# Reading a nanobody's interface with Odorant Binding Protein 27

The nanobody covered a largely helical surface of Dendrolimus Odorant Binding Protein 27: one helix mixing small, hydrophobic and acidic side chains, and beside it the end of another helix running into a loop.

Target sequence: MSLVTKIVFILTLGFASSQIGNRRPLHLPAELNAQFDAIAHECIKKTNNTERVWTLFKKHTFEDSDEYKRFIYCGLTTSQFYAENGVPVLEKLFELFKDDDVRQVFNNCRASLVITTPVETASSYFKCYIENSPVYMALT

Starting nanobody: EVQLQASGGGLVQAGGSLRLSCAASRSISSVLTAGWYRQAPGKQRELVASIFINGAIKYPDSVKGRFAISRDNAENTVYLQMNSLKPEDTAVYYCNTKRGFFEEFWGQGTQVTVSS

The two are predicted to dock like this:
């Protein structure tokens, strides 16, 4: 395999920026799991996506694609964790995320957030969370 | 803010039917969950039906097969069809919507009385 082939392969993989790794699970009550599942499938339908985007979300993965970004925006605003302009609502996120280390990630990601279009604002914040969080949501 | 107006209660003989309506002041197409609860005197409020944003529906065993929840997004209304009513269904019925995971709105109650 040539060096050029290795470089292209690495750049292609750059679209998927994180997975569970060494993160610890945040376990959710059954009602919240059901609500996340309902929102995800409503947003799959609304954004003309497939089950693939829900699988990526459950694996703690950000994908730099228009279809994934639209799905993320739909889900996070429908749940009201993010406002309609794509800006996170930290008070509501902190209802779910209680530990100081992940809260610091949310604060740091908010401090560096550049507000642009609603979809890009939401997805850039979500990407920051995905890449920096010490926890993942243990969805069923 | 969402305001909910419940109606359709009344007095009915055992075995009879009633249809409750819950009119919302804003669109219900984007709420996470809409539902009906009931509270009899001296008892805790209990869930009787819920419908999720994606259309999934849940009932407790006490009403399953007898009650049917539905929604009409064009009319911003949630319905509860109650069939085969029993005296133990006597309660004040409340409708509820959940917007976001931790935001709830409640309607005023409507009395349902089932006589034997």

Residues are numbered sequentially along each chain, without an antibody numbering scheme. All structures and effects on binding were computed, and none was measured. Mutations always refer to the binder, and each variant was built on and compared with the current lead, initially the starting nanobody.

## 1. I53Y/K98H/R99L/E103Y

The predicted binding call for I53Y/K98H/R99L/E103Y was a large loss. No reliable pose emerged. In the lead, binder I53 lay against target A38, I39 and E42, and binder K98 formed a salt bridge with target E31. Tyrosine's bulk or histidine's weaker charge could have hurt, but neither was tested alone.

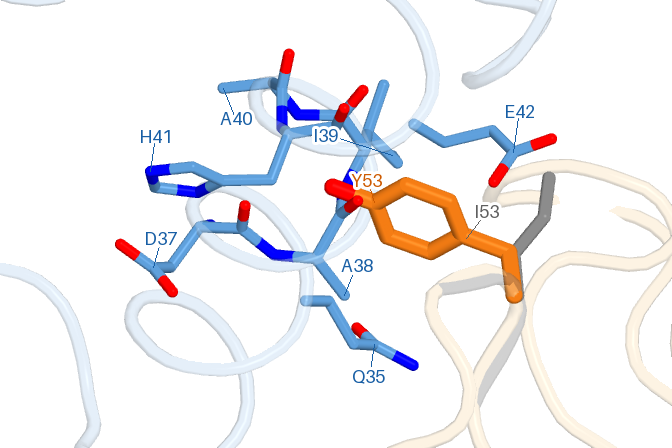
I53Y laid onto the earlier pose near target A38, I39 and E42, with the old side chain gray, the new one orange and target residues blue. The close-ups each come from a single predicted structure, whose polar contacts are dashed; the description keeps to bonds found in a majority of the models.

## 2. S30N/N54D/A56R/F102V

For S30N/N54D/A56R/F102V, the model expected binding to rise. Where alanine had made no lasting contact, binder R56 formed a salt bridge with target D37, plausibly helping by complementing the acidic helix. Binder N30 settled against target T78 and Q80, D54 stayed on target A38, and V102 exchanged target F81 for K92. This became the current lead.

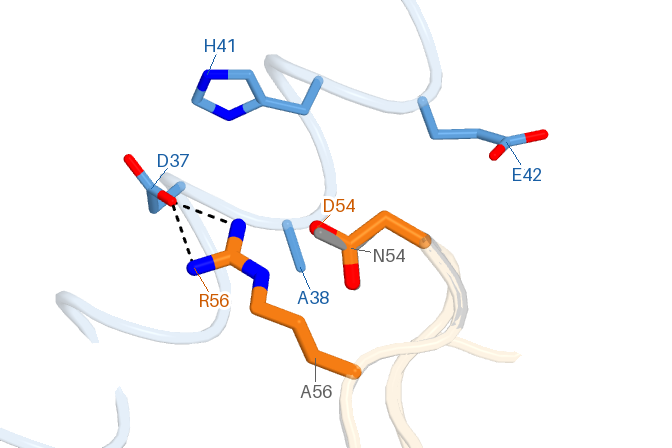
N54D and A56R beside target D37, A38, H41 and E42.

## 3. L32F/D54N/V102F

The L32F/D54N/V102F variant's predicted affinity sank far below the current lead's. Its placement was uncertain. Two mutations restored starting residues, so suspicion fell on binder L32F: a rigid ring may fit poorly where leucine had met target I39 and T78.

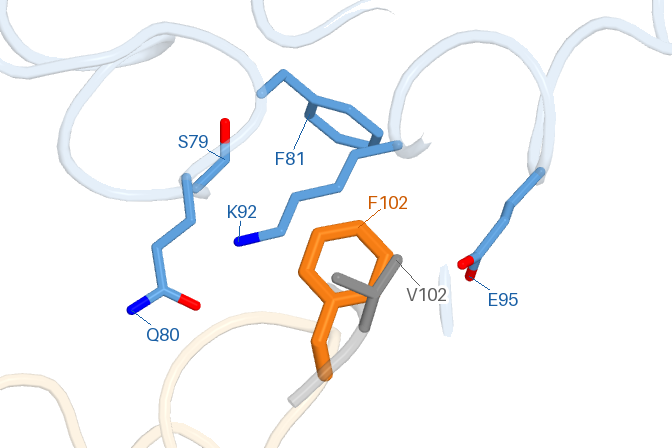
V102F with target F81, K92 and E95.

## 4. F52V/I53N/D54I/F101G

F52V/I53N/D54I/F101G produced much looser predicted binding. The model could not place this binder reliably. Binder F101 had nestled among target Q35, F36, I39, S79 and F81, and glycine removed its side chain entirely. Binder positions 52 and 53 also lost hydrophobic bulk facing target A38, so several causes were plausible.

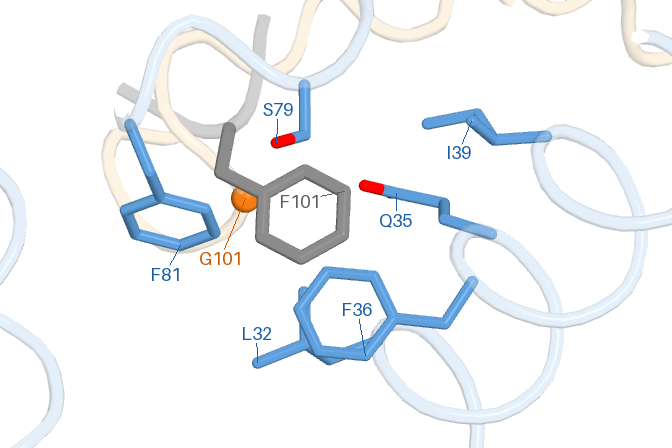
F101G with target Q35, F36, I39, S79 and F81.

## 5. R99F/G100L

The computed call for R99F/G100L was a heavy loss. No dependable complex resulted. Binder R99 had rested on target Q80, while G100 skimmed target T78, S79 and Q80. Glycine needs little room and permits unusual backbone angles, either of which this CDR3 loop may have required.

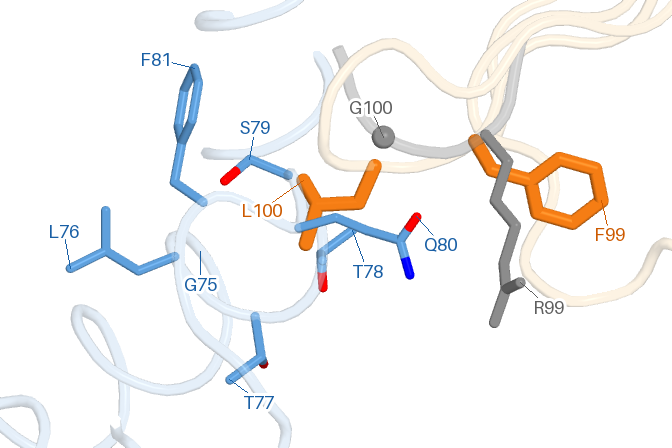
G100L and R99F laid onto the earlier pose near target T78, S79 and Q80.

## 6. D54A/R99Y/G100N

For D54A/R99Y/G100N, the model expected binding to fall sharply. Again the pose was unresolved. A polar replacement for binder G100 fared as leucine had, consistent with a need for glycine, although R99's contact with target Q80 and D54's with target A38 were also at stake.

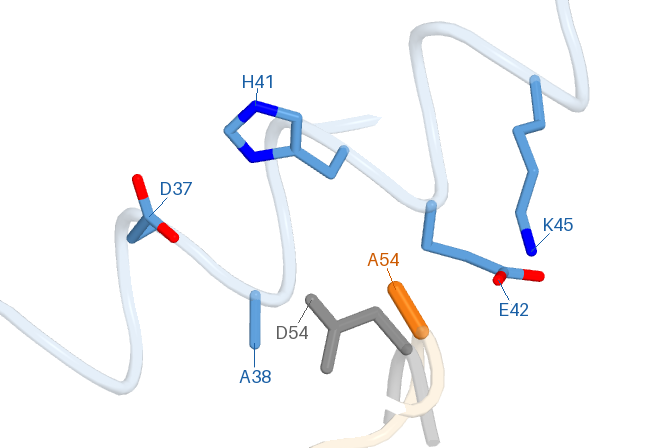
D54A with target D37, A38 and H41.

## 7. N30D/I53P/G100A/F101L

The N30D/I53P/G100A/F101L variant's modelled affinity dropped far below the current lead's. Without a trustworthy pose, the cause stayed open. Proline could have distorted CDR2 against the target helix, while leucine lacked the flat ring that binder F101 had set against target F36 and F81.

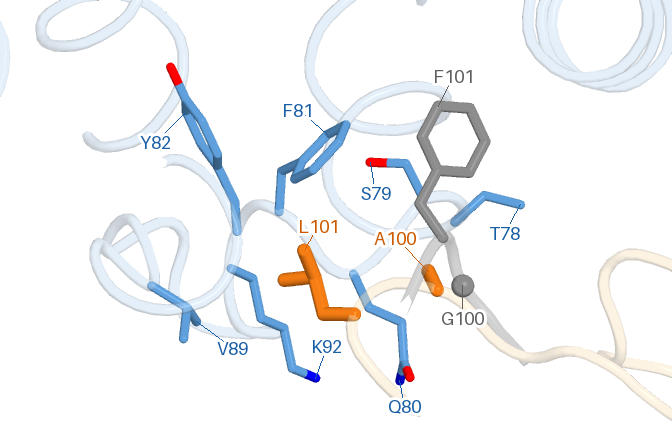
F101L and G100A laid onto the earlier pose near target S79, Q80 and F81.

## 8. V31P/A34V/F52L

V31P/A34V/F52L produced much tighter predicted binding. Binder L52 kept phenylalanine's contacts with target A34 and A38 but left Q35. Binder positions 31 and 34 made no stable target contact before or after, though they may have reshaped CDR1.

Nearby, binder N30 left target T78 to hydrogen-bond with E42, and binder K98 traded its salt bridge with target E31 for a hydrogen bond to Q35. These shifts did not clearly explain so large a gain. This became the current lead.

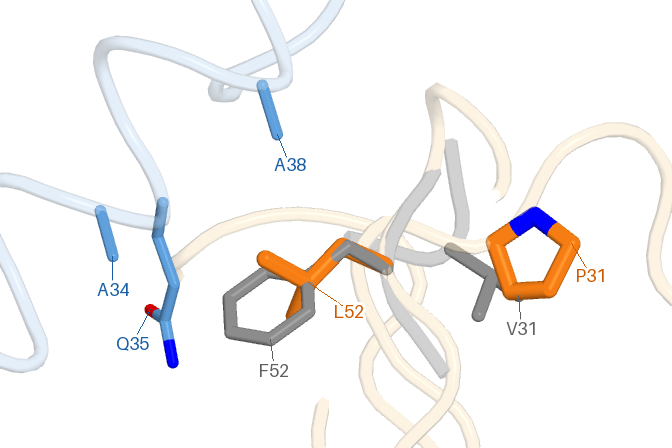
F52L and V31P with target A34, Q35 and A38.

## 9. I53Y/D54W

The predicted call for I53Y/D54W was a steep loss. No convincing pose remained. Although the mutations removed binder D54's negative charge from beside target D37, they put two large rings where compact residues had met target A38, probably crowding the helix.

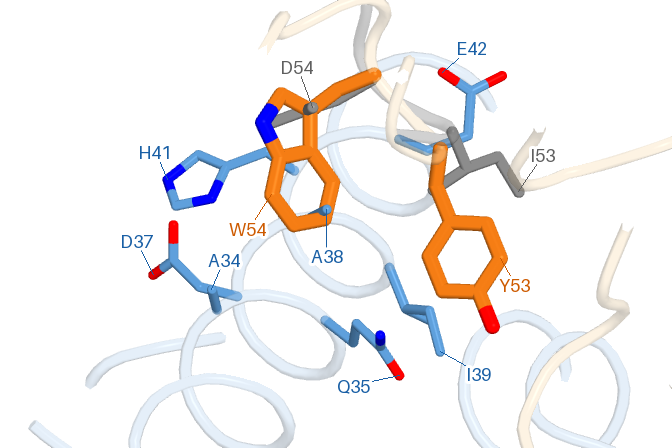
I53Y and D54W laid onto the earlier pose near target D37, A38, I39 and E42.

## 10. T33A/K58L

For T33A/K58L, the model expected binding to improve. Binder L58 packed against target A34, which lysine had only grazed, and leucine is a natural partner for alanine's methyl group. Binder A33 drew back from target Q35, while L52 regained that contact.

Binder framework residues Y37 and L47 also reached target E31, the tyrosine through a hydrogen bond, and binder D54 no longer sat close to target D37's like charge. The pair may have let the nanobody seat better. This became the current lead.

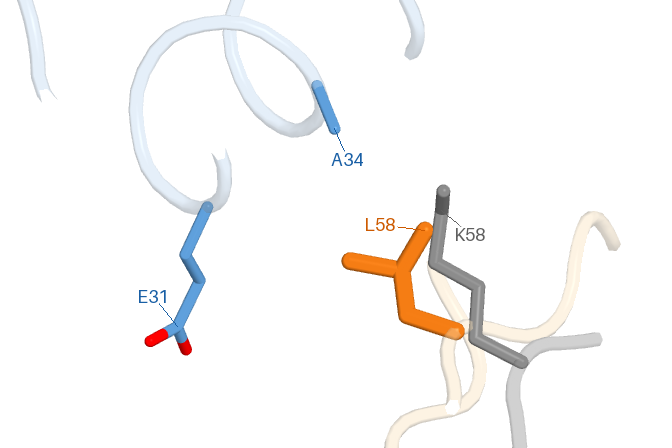
K58L with target E31 and A34.

## 11. L52Y/I53R/R56Y/F101I

The L52Y/I53R/R56Y/F101I variant's predicted affinity fell far short of the current lead's. Its pose was unreliable. Tyrosine could not replace binder R56's salt bridge with target D37, and the other mutations altered hydrophobic side chains facing target A38, I39 and F81.

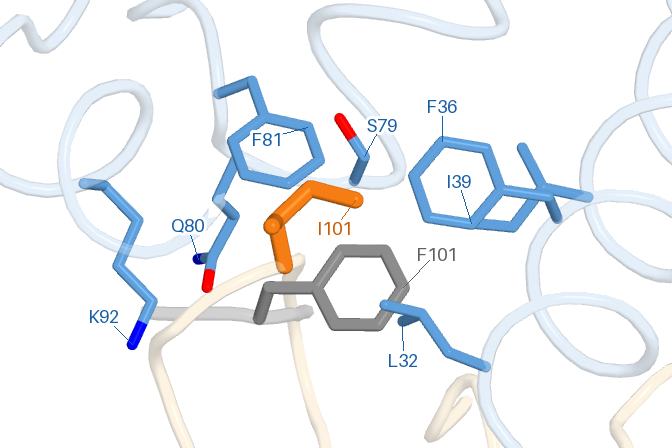
F101I laid onto the earlier pose near target F36, I39 and F81.

## 12. L32K/L58P/F101V/E103T

L32K/L58P/F101V/E103T produced far looser modelled binding. Binder V101 kept a backbone hydrogen bond with target S79 and still touched F36 and F81, but lost target L32, Q35, I39 and K92. Valine seemed too short to span the site. Binder K32 left target I39 for T78, P58 lost target A34, and T103 exchanged hydrogen bonds with target Q80 for one with K92.

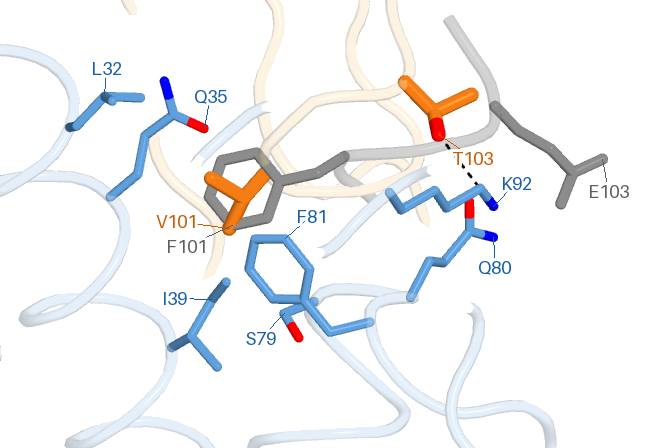
F101V and E103T with target I39, S79, Q80, F81 and K92.

## 13. L58D/F101K

The computed call for L58D/F101K was a major loss. The model found no credible pose. Both mutations put charges where hydrophobic side chains had packed, at target A34 and around target F36 and F81. Burying them would probably have cost favorable interactions with water.

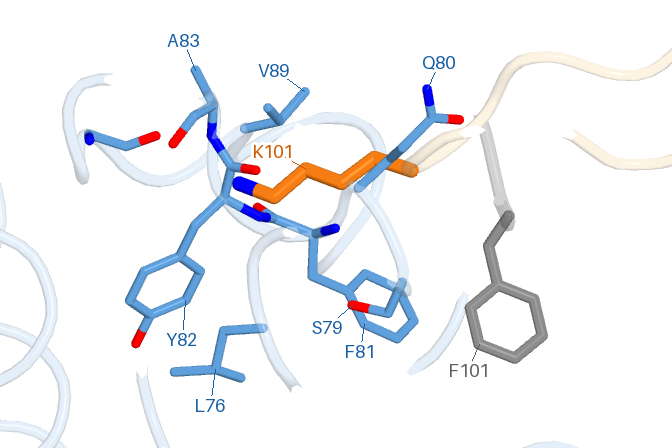
F101K laid onto the earlier pose near target S79, Q80 and F81.

## 14. N30V/L32W

For N30V/L32W, the model expected binding to weaken greatly. Binder V30 could not keep asparagine's hydrogen bond to target E42, and W32, despite its size, lost leucine's contact with target I39. Binder K98 regained its salt bridge with target E31, evidently without compensating.

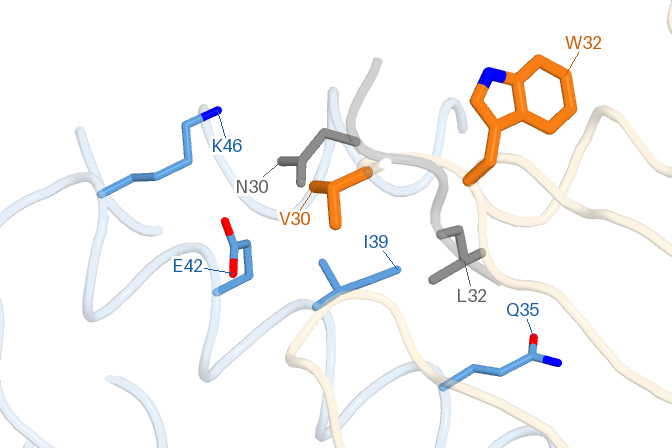
N30V and L32W with target I39 and E42.

## 15. R56A/E103Y

The R56A/E103Y variant's predicted affinity lay far below the current lead's. Binder A56 lost arginine's salt bridge with target D37 and its packing on A38. Binder Y103 retained only a backbone hydrogen bond to target Q80, and N30's bond to target E42 disappeared. Weakened polar contacts at both ends of the interface probably added up.

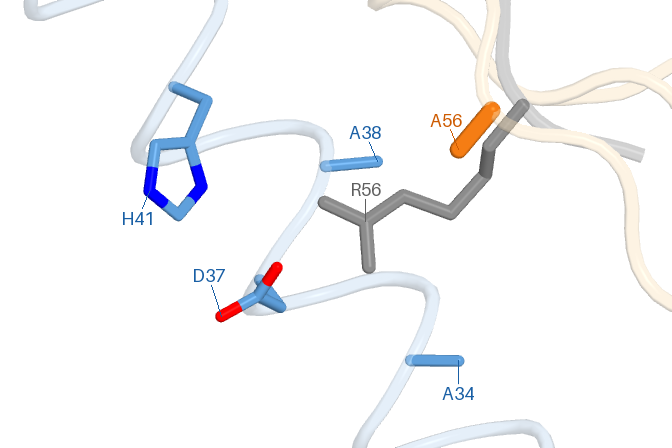
R56A with target D37 and A38.

## 16. L32Y/R56F/G100R/F101Y

L32Y/R56F/G100R/F101Y produced much weaker predicted binding. No pose could be trusted. Tyrosine preserved binder F101's ring but added a hydroxyl in largely hydrophobic surroundings. It could not be judged separately, because binder L32 and G100 also grew and R56 lost the charge that had paired with target D37.

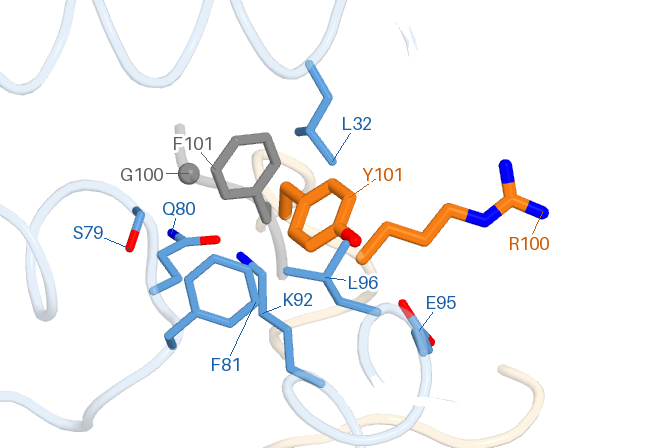
F101Y and G100R with target L32, Q80, F81 and K92.

## 17. R56D/V102F

The predicted call for R56D/V102F was a loss. Binder D56 made no lasting contact, as might be expected of an acid facing target D37. Binder F102 gained target F81 and E95, but positions 100 and 102 both lost backbone hydrogen bonds to target Q80. The contacts did not explain why this loss was milder than that of R56A/E103Y.

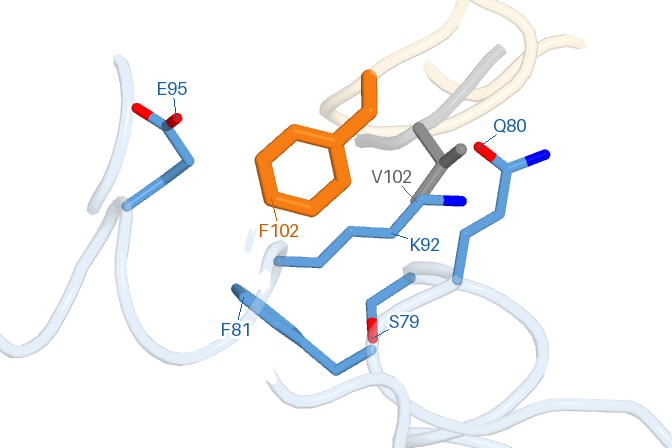
V102F with target Q80, F81, K92 and E95.

## What this target wants from a binder

The best design was variant 10, carrying S30N/V31P/T33A/A34V/F52L/N54D/A56R/K58L/F102V. It had a confidently modelled interface and was predicted to bind far better than the starting nanobody.

Final sequence: EVQLQASGGGLVQAGGSLRLSCAASRSISNPLAVGWYRQAPGKQRELVASILIDGRILYPDSVKGRFAISRDNAENTVYLQMNSLKPEDTAVYYCNTKRGFVEEFWGQGTQVTVSS

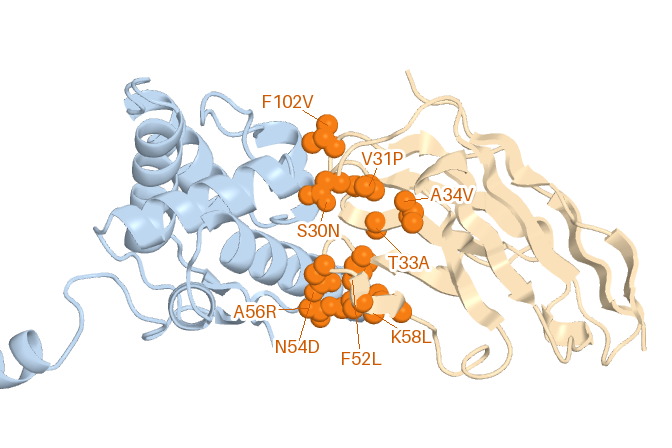
The final complex, with the target pale blue, the binder pale orange and side chains differing from the start as orange spheres.

Because mutations always came in groups, preferences at single positions remain inferences. Along the target helix, the predictions favored aliphatic side chains: binder L52, I53 and L58 over target A34, A38 and I39, with binder L32 also against target I39. They favored polar partners for the helix's acids: binder R56 for target D37, N30 for target E42 and Y37 for target E31.

In CDR3, the predictions favored phenylalanine at binder position 101, reaching across target L32, F36, I39 and F81. Its neighbors G100, V102 and E103 hydrogen-bonded to target Q80, largely through the backbone.

The predictions argued against aromatic rings at binder positions 32 and 53, any side chain at 100, smaller or charged residues at 101, and giving up the arginine at 56.